# Side-chain swaps in a nanobody against a MarR-type protein

The target was an HTH marR-type domain-containing protein from Burkholderiaceae, possibly a single domain of it.

Target sequence: MHISPPRHDDCFAVRQAARHISQLYERHLSAVQITPTQFSIVSALERMPDMTMAELAQAMVMERTTLVRVLQPLVRSGLVMTKLGGPCQRRLQLTLTEGGRTRLADALRHWQAAQEEFEAKFGRQQAARLRRELFRLTSE

Starting nanobody, numbered sequentially like the target: EVQLVESGGGLVQAGGSLRLSCAASGSISNVGSAGWYRQAPGKQRVVVASISSSGKTYYSNSVKGRFTISRDNAKNTVYLQMNSLKPEDTAVYYCWLSKKTLKSYWGQGTQVTVSS

Predicted structure:
């Protein structure tokens, strides 16, 4: 009996790639004290100002408890605020504050530097193709 | 694949008006929001206006009262009516469209130049 190493493991490959690229973006975004996940949340709220907690958790492919933990520093720092809204004001909604918009504006050049570094190393066309496939994967 | 095409840019004198259009050239569903950002030479992009699927709008302070965003859901087209234009509005204007899953599509941009 011999044991062959796995020739491919799609889950491992995606998770390894996610960790690798996250470290790259973290190096750039640490200059403005925002994690890559927090940057994604703040960017999403800039584009979709009426999202509920449930909607954002679903869109981030994140359990609600995880999203709550990630949001706490953003709320505490005054970058994001919560309010009741929707029918009968029963849904907790998330709003990007003016402080959050300012932090996002400051973060954009650092995010762009991370984008440029990734694309220089991986290839601009290859990065675009990868992004398209990953979005296909998550749109089920 | 969805492609977004902007139109309506150009050269206009201060005080004038332009209407930008952004049409989706593919099948797209589950739209959560759409909008416009602009980028002037040497500056970072800023969101100018957005409209959610429920019709809620956002405008940056620099354009409130002068710009109006609207959307034709049947045509998957977003419009930006720009009135009382100022030289400071000179920029490349890019439309974007985001699904509720946060997958986003971006146009190639249209130049708006406001001369004094």
């Amino acid at each position: 009996m011999h044991i062959s190493p796995p020739r491919h493991d799609d889950c491992f490959a995606v998770r390894q790639a996610a960790r690798h690229i996250s470290q790259l973006y973290e190096r750039h975004l640490s200059a403005v004290q925002i994690t890559p996940t927090q940057f994604s949340i703040v960017s999403a709220l800039e584009r979709m100002p009426d999202m509920t907690m449930a909607e954002l958790a679903q869109a981030m492919v994140m359990e609600r408890t995880t999203l709550v933990r990630v949001l706490q520093p953003l709320v505490r720092s005054g970058l994001v605020m919560t309010k009741l809204g929707g029918p009968c004001q029963r849904r907790l909604q998330l709003t990007l504050t003016e402080g959050g918009r300012t932090r996002l504006a400051d973060a954009l050049r650092h995010w762009q530097a991370a984008q440029e570094e990734f694309e220089a190393k991986f290839g601009r066309q290859q990065a675009a193709r990868l992004r398209r496939e990953l979005f296909r994967l998550t749109s089920e | 694949e969805v492609q977004l095409v902007e139109s309506g840019g150009g050269l206009v004198q201060a005080g004038g008006s332009l209407r930008l259009s952004c049409a989706a050239s593919g099948s797209i569903s589950n739209v959560g929001s759409a909008g416009w950002y602009r980028q002037a030479p040497g500056k970072q992009r800023v969101v100018v206006a957005s409209i959610s699927s429920s019709g809620k709008t956002y405008y940056s302070n620099s354009v409130k009262g002068r710009f109006t965003i609207s959307r034709d859901n049947a045509k998957n087209t977003v419009y930006l009516q720009m009135n009382s234009l100022k030289p400071e509005d000179t920029a490349v204007y890019y439309c974007w469209l985001s699904k509720k899953t946060l997958k986003s599509y971006w146009g190639q941009g249209t130049q708006v130049t406001v001369s004094s």

All structures and outcomes here were predicted, and none was checked by experiment.

## Round 1: S98G

The first swap removed the side chain of S98, a CDR3 residue of the nanobody that hydrogen-bonded to R47 on a target helix. The predicted effect was negative. Glycine only grazed the target's M48, and the nanobody's V47 and W106 lost their contacts with target E46 and R47, although its K103 reached target T138. Losing the hydroxyl probably removed an anchor, and glycine may also have loosened the loop.

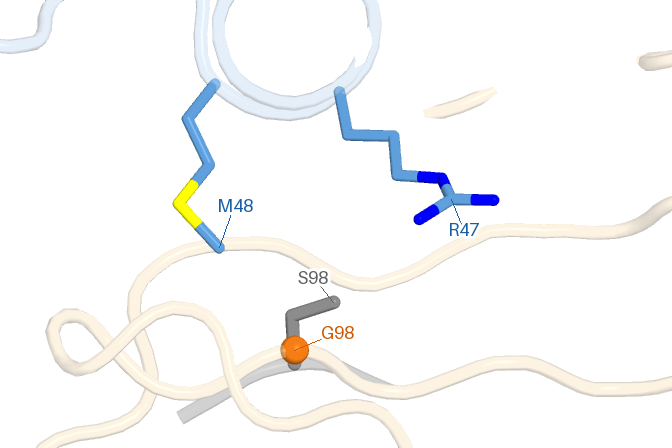
S98G beside target R47 and M48, with the old side chain in gray, the new one in orange and target residues in blue. Throughout, dashed lines are the polar contacts of just the one model drawn; the description keeps to bonds found in a majority of the models.

## Round 2: L102Y

L102 of CDR3, here exchanged for tyrosine, nestled among the target's A44, M48, M51 and A59. In silico, the variant underperformed the parent sequence by a wide margin. No reliable binding arrangement emerged. A hollow lined by alanines and methionines suits a compact aliphatic side chain, and a longer, rigid ring with a polar tip probably did not fit.

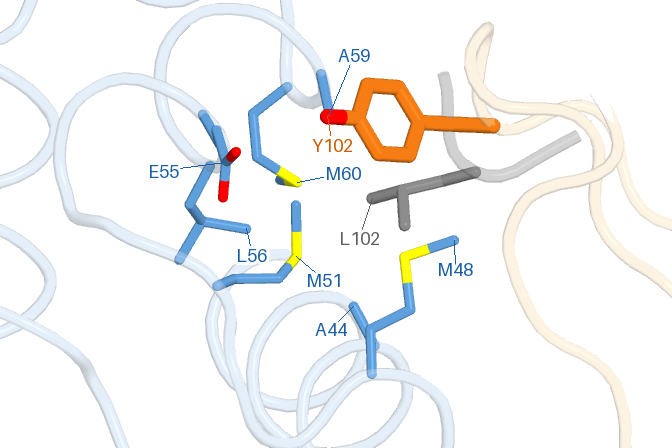
L102Y laid onto the parent pose, among target residues including A44, M48, M51 and A59.

## Round 3: S104R

Arginine replaced S104, a CDR3 residue at the fringe of the target's R47. This was computed to be strongly unfavorable, and the nanobody could not be placed with any certainty. The swap would have brought a long, positive side chain close to another arginine, so both crowding and repulsion were plausible causes.

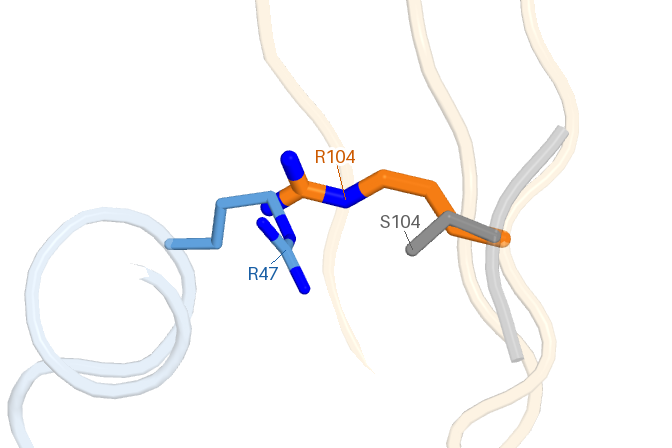
S104R superimposed on the parent pose, next to target R47.

## Round 4: K100E

K100 in CDR3 lightly brushed the target's M48, M51 and A59, and glutamate reversed its charge. The predicted effect was strongly negative, leaving no dependable model of the complex. Such faint contacts did not explain the loss, though the new negative charge may have been repelled by the target's E55, in the same stretch of chain.

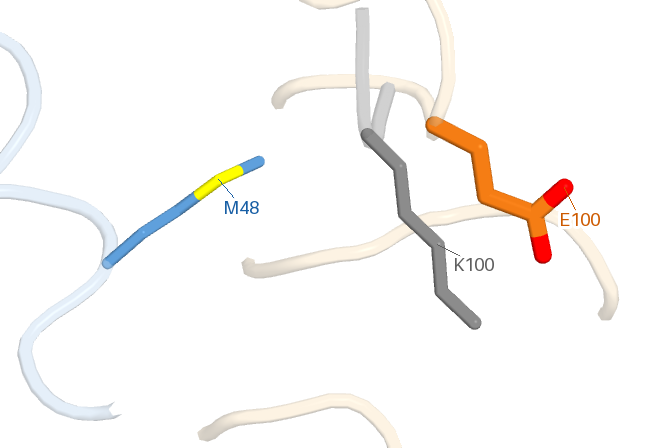
K100E overlaid on the parent pose, with target M48.

## Round 5: S104N

Position 104 of the nanobody, where serine skimmed target R47, was next given an asparagine. This variant outperformed the parent sequence in silico and took its place. N104 itself made only light contact with target R47 and F135. Elsewhere, the nanobody's Y37 and K103 gained hydrogen bonds to target R47 and T138, respectively, and its E1 met target R132. A small, neutral amide may have let the surrounding residues settle more closely.

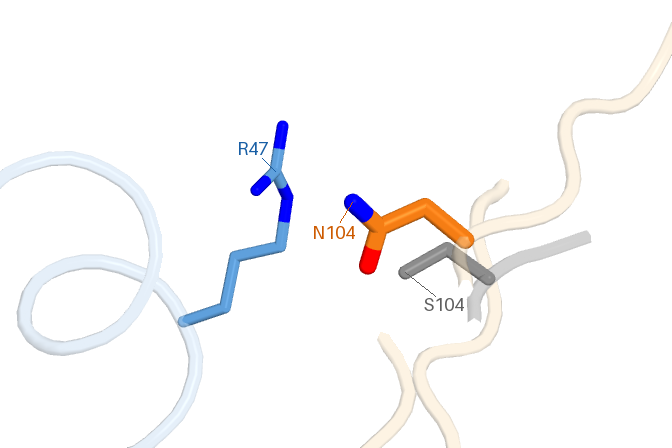
S104N next to target R47.

## Round 6: N104H

The newly installed N104, lying at the edge of target R47 and F135, was changed to histidine. The swap was computed to be highly unfavorable, and no trustworthy complex was obtained. Serine and asparagine had been accommodated here while arginine and histidine had not, which suggested room for only a small polar side chain.

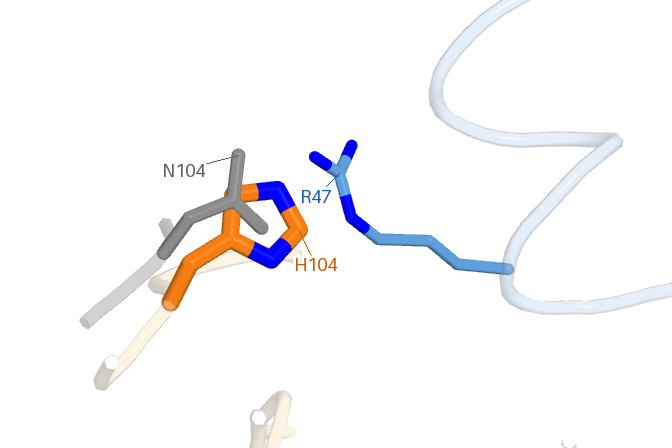
N104H alongside target R47.

## Round 7: Y58K

In CDR2, Y58 rested against the target's helical residue R101 and was replaced by lysine. The variant underperformed badly in silico. K58 made just a glancing contact with target E46, and the nanobody's E1, Y37 and V47 lost their interactions with target R132, R47 and E46. An aromatic face can lie favorably against an arginine, whereas lysine offered no such surface and carried a like charge.

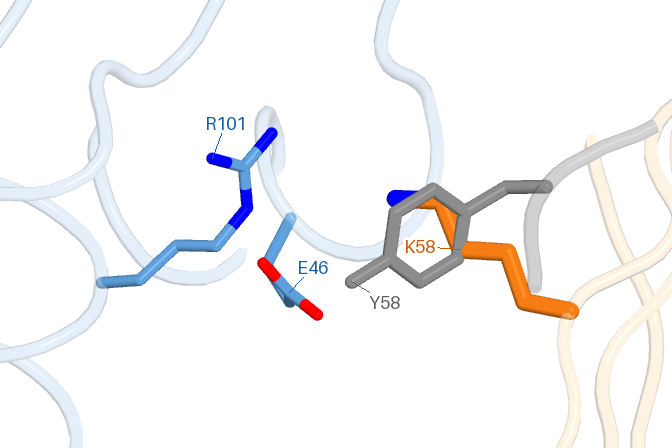
Y58K with target E46 and R101.

## Round 8: W96T

W96, at the base of CDR3, leaned on the target's R47 and was cut down to threonine. The predicted effect was positive, and the variant, now carrying S104N/W96T, became the parent sequence.

T96 had no persistent contact with the target. However, the nanobody's S33, Y37 and S52 gained packing against target M48, E46 and P49, respectively, while the hydrogen bonds from Y37 to target R47 and from K103 to target T138 disappeared. The bulky indole may have held the two surfaces apart, so that giving up its contact allowed a better fit around it.

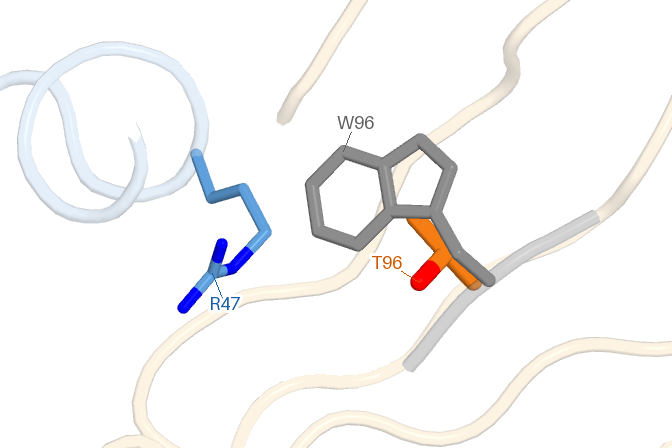
W96T near target R47.

## Round 9: T101P

Proline was introduced in place of T101, a CDR3 residue in marginal contact with the target's A59. It was computed to be very unfavorable, with no well-defined placement of the nanobody. Threonine's contact did little to account for this. Proline restricts the backbone and may have distorted the loop just before L102.

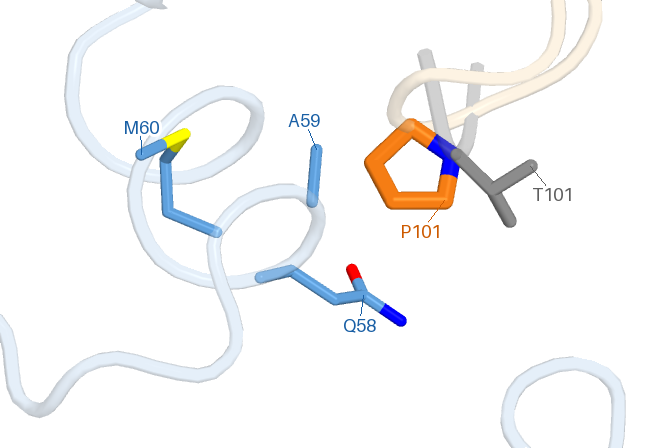
T101P set onto the parent pose, with target Q58, A59 and M60.

## Round 10: S33T

S33 in CDR1 hydrogen-bonded to the backbone of target R47 and lay against target M48, and threonine added one methyl group to it. Small as the swap was, its predicted effect was strongly negative. T33 kept both interactions and added packing against R47, and a few contacts appeared in CDR3. But the nanobody's Y37 lost its packing with target E46, and its S52 and K56 lost theirs with target P49. The methyl probably acted as a wedge in a closely fitted spot.

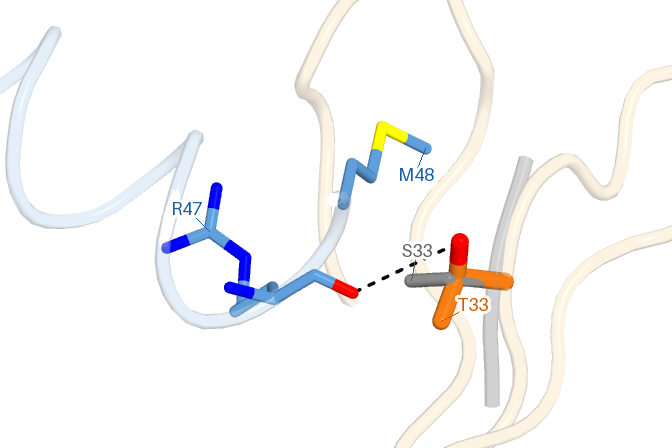
S33T against target R47 and M48.

## Round 11: S52I

Isoleucine replaced S52 of CDR2, which sat against P49 and hydrogen-bonded to D50 in a target loop. The predicted effect was essentially neutral, and the parent sequence was retained. I52 scarcely reached P49, and the nanobody's K56 came away from both loop residues. Its Y58 switched hydrogen-bond partners from target R101 to D50, while L102 and K103 picked up target M60 and T138. The gains and losses appeared to cancel.

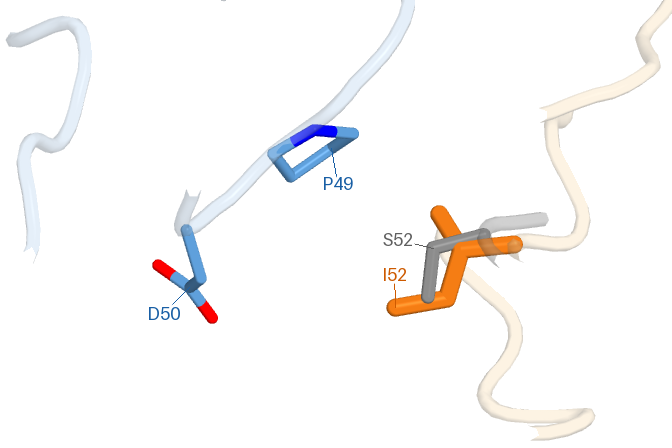
S52I beside target P49 and D50.

## Round 12: T101Q

The nanobody's T101, still only brushing target A59, was swapped for glutamine. In silico this variant underperformed severely, and its position on the target was left uncertain. The contacts again offered no explanation. Since proline and glutamine both fared poorly, threonine's short, branched side chain may have helped to shape CDR3.

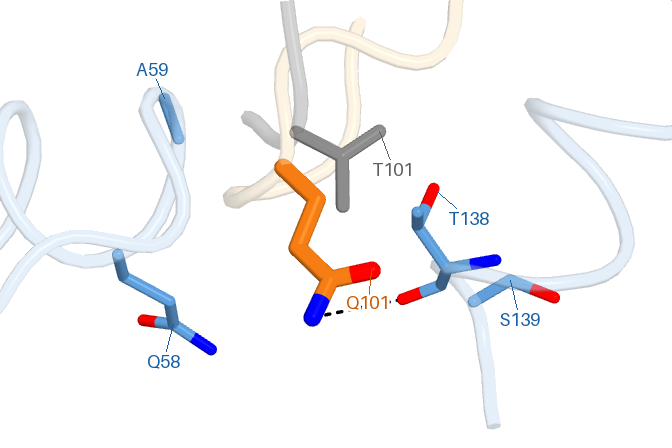
T101Q with target Q58, A59, T138 and S139.

## Round 13: K103L

K103 of CDR3 lay against F135 on a target helix and was changed to leucine. The swap was computed to be unfavorable. L103 still met F135, and no other contact changed, so the contacts left the result unexplained. Lysine may have offered something beyond nonpolar packing, since its flexible chain ends in a charge that can interact with an aromatic ring or remain in water.

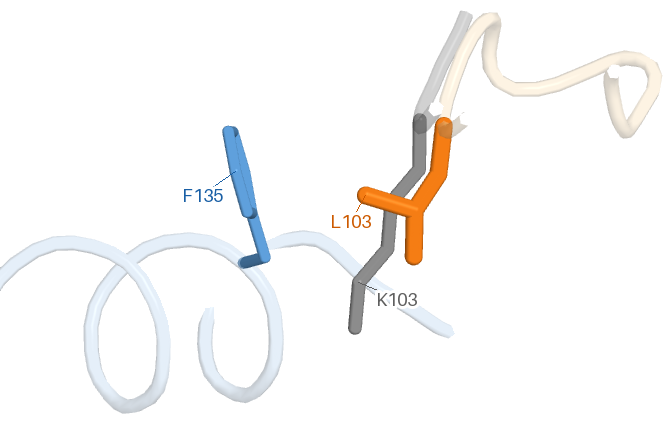
K103L against target F135.

## Round 14: K103W

The same lysine, the nanobody's contact with target F135, was then replaced by tryptophan. Here the predicted effect was negative and large, with no credible arrangement of the complex. Like leucine, tryptophan lacked the charged tip, and its bulk probably added crowding. Neither hydrophobic replacement had improved on lysine beside this phenylalanine.

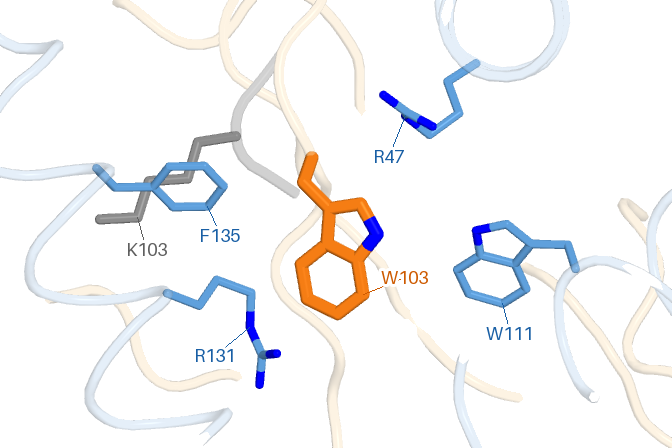
K103W laid onto the parent pose, with target R47, W111, R131 and F135.

## Round 15: Y58Q

In the current parent sequence, Y58 of CDR2 lay against both P49 and R101 of the target and also hydrogen-bonded to R101. Glutamine in its place was computed to be strongly unfavorable. The prediction did not settle on a binding mode. Glutamine can form hydrogen bonds and is uncharged, so the result pointed to the missing ring as a likely cause, here and with lysine.

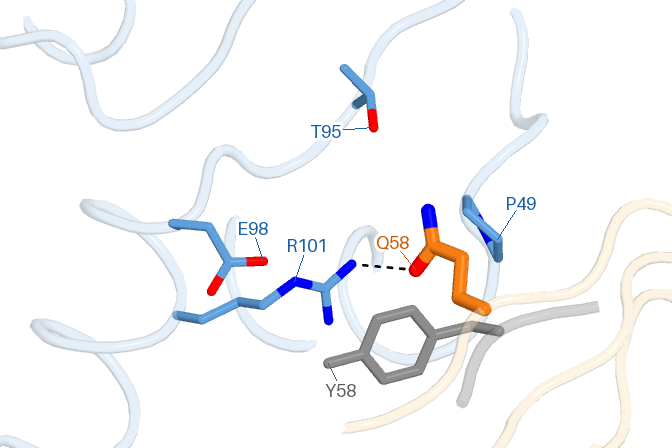
Y58Q among target P49, T95, E98 and R101.

## Round 16: G32D

Aspartate added a charged side chain at G32 of CDR1, which had only slight contact with the target's M48. The variant underperformed the parent sequence in silico. D32 pressed against M48, as did the nanobody's S98, and its K100 gained contacts with target M51 and E55. Meanwhile S98 lost its hydrogen bond to target R47, and L102 drew away from target M48 and M51. A carboxylate is a poor partner for methionine, and it seemed to have displaced more valuable CDR3 interactions.

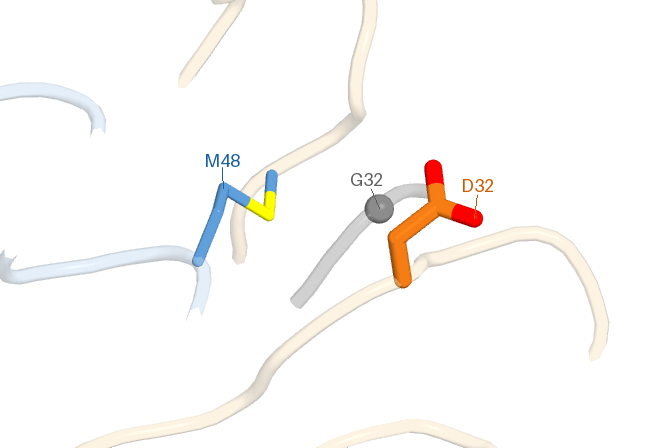
G32D next to target M48.

## Round 17: Y58I

Isoleucine was tried in place of the nanobody's Y58, the partner of target P49 and R101. The predicted effect was sharply negative. I58 retained P49 but lost R101, and the packing of nanobody S33, Y37 and S52 against target M48, E46 and P49 disappeared. New CDR3 interactions, including a salt bridge from K100 to target E55, did not compensate. Hydrophobicity alone seemed no substitute for a ring that spanned both target residues.

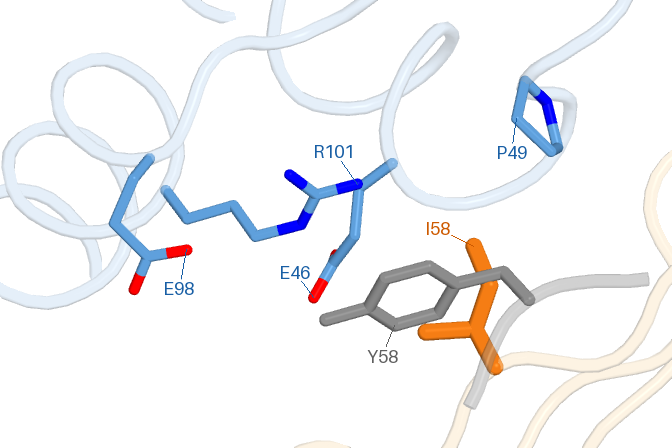
Y58I with target E46, P49, E98 and R101.

## The S104N/W96T design

The best design carried S104N/W96T. It far outperformed the starting nanobody in silico, and its interface was predicted with confidence.

Final sequence: EVQLVESGGGLVQAGGSLRLSCAASGSISNVGSAGWYRQAPGKQRVVVASISSSGKTYYSNSVKGRFTISRDNAKNTVYLQMNSLKPEDTAVYYCTLSKKTLKNYWGQGTQVTVSS

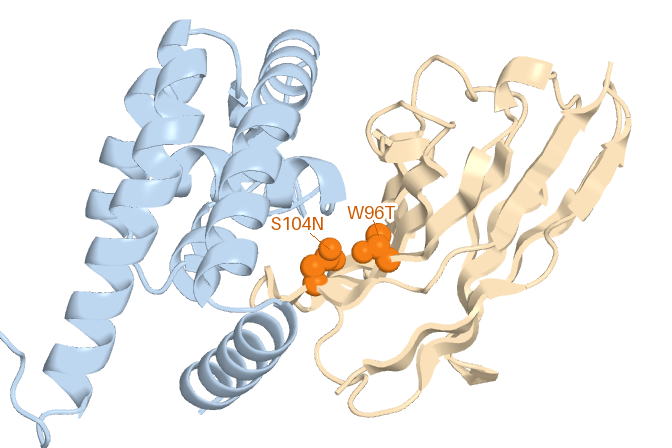
The whole final complex, with the target in pale blue, the nanobody in pale orange and the side chains that differ from the start as orange spheres.

## What the predictions favored against this target

The modelled interface centered on the target's E46 to M51, where a helix runs into a loop. Around target R47, the predictions favored small polar side chains on the nanobody: S33 bonding to its backbone, S98 supplying another hydrogen bond and N104 resting alongside, with threonine preferred to tryptophan at 96. The nanobody's framework residues Y37 and V47 covered target E46.

Two larger nanobody side chains appeared to serve as anchors. The predictions favored leucine at 102, in the nonpolar hollow of target A44, M48, M51 and A59, and tyrosine at 58, bridging target P49 and R101. They also preferred lysine at 103, against target F135, and retained G32, K100 and T101 despite their sparse contacts. Position 52, facing target P49 and D50, accepted either serine or isoleucine.

The predictions disfavored extra bulk at nanobody positions 33 and 102, arginine or histidine at 104, and acidic residues at 32 or 100. They also disfavored glycine at 98, proline or glutamine at 101, hydrophobic replacements at 103 and loss of the ring at 58. A new contact counted for little when it disturbed the fit around the target's helix and loop.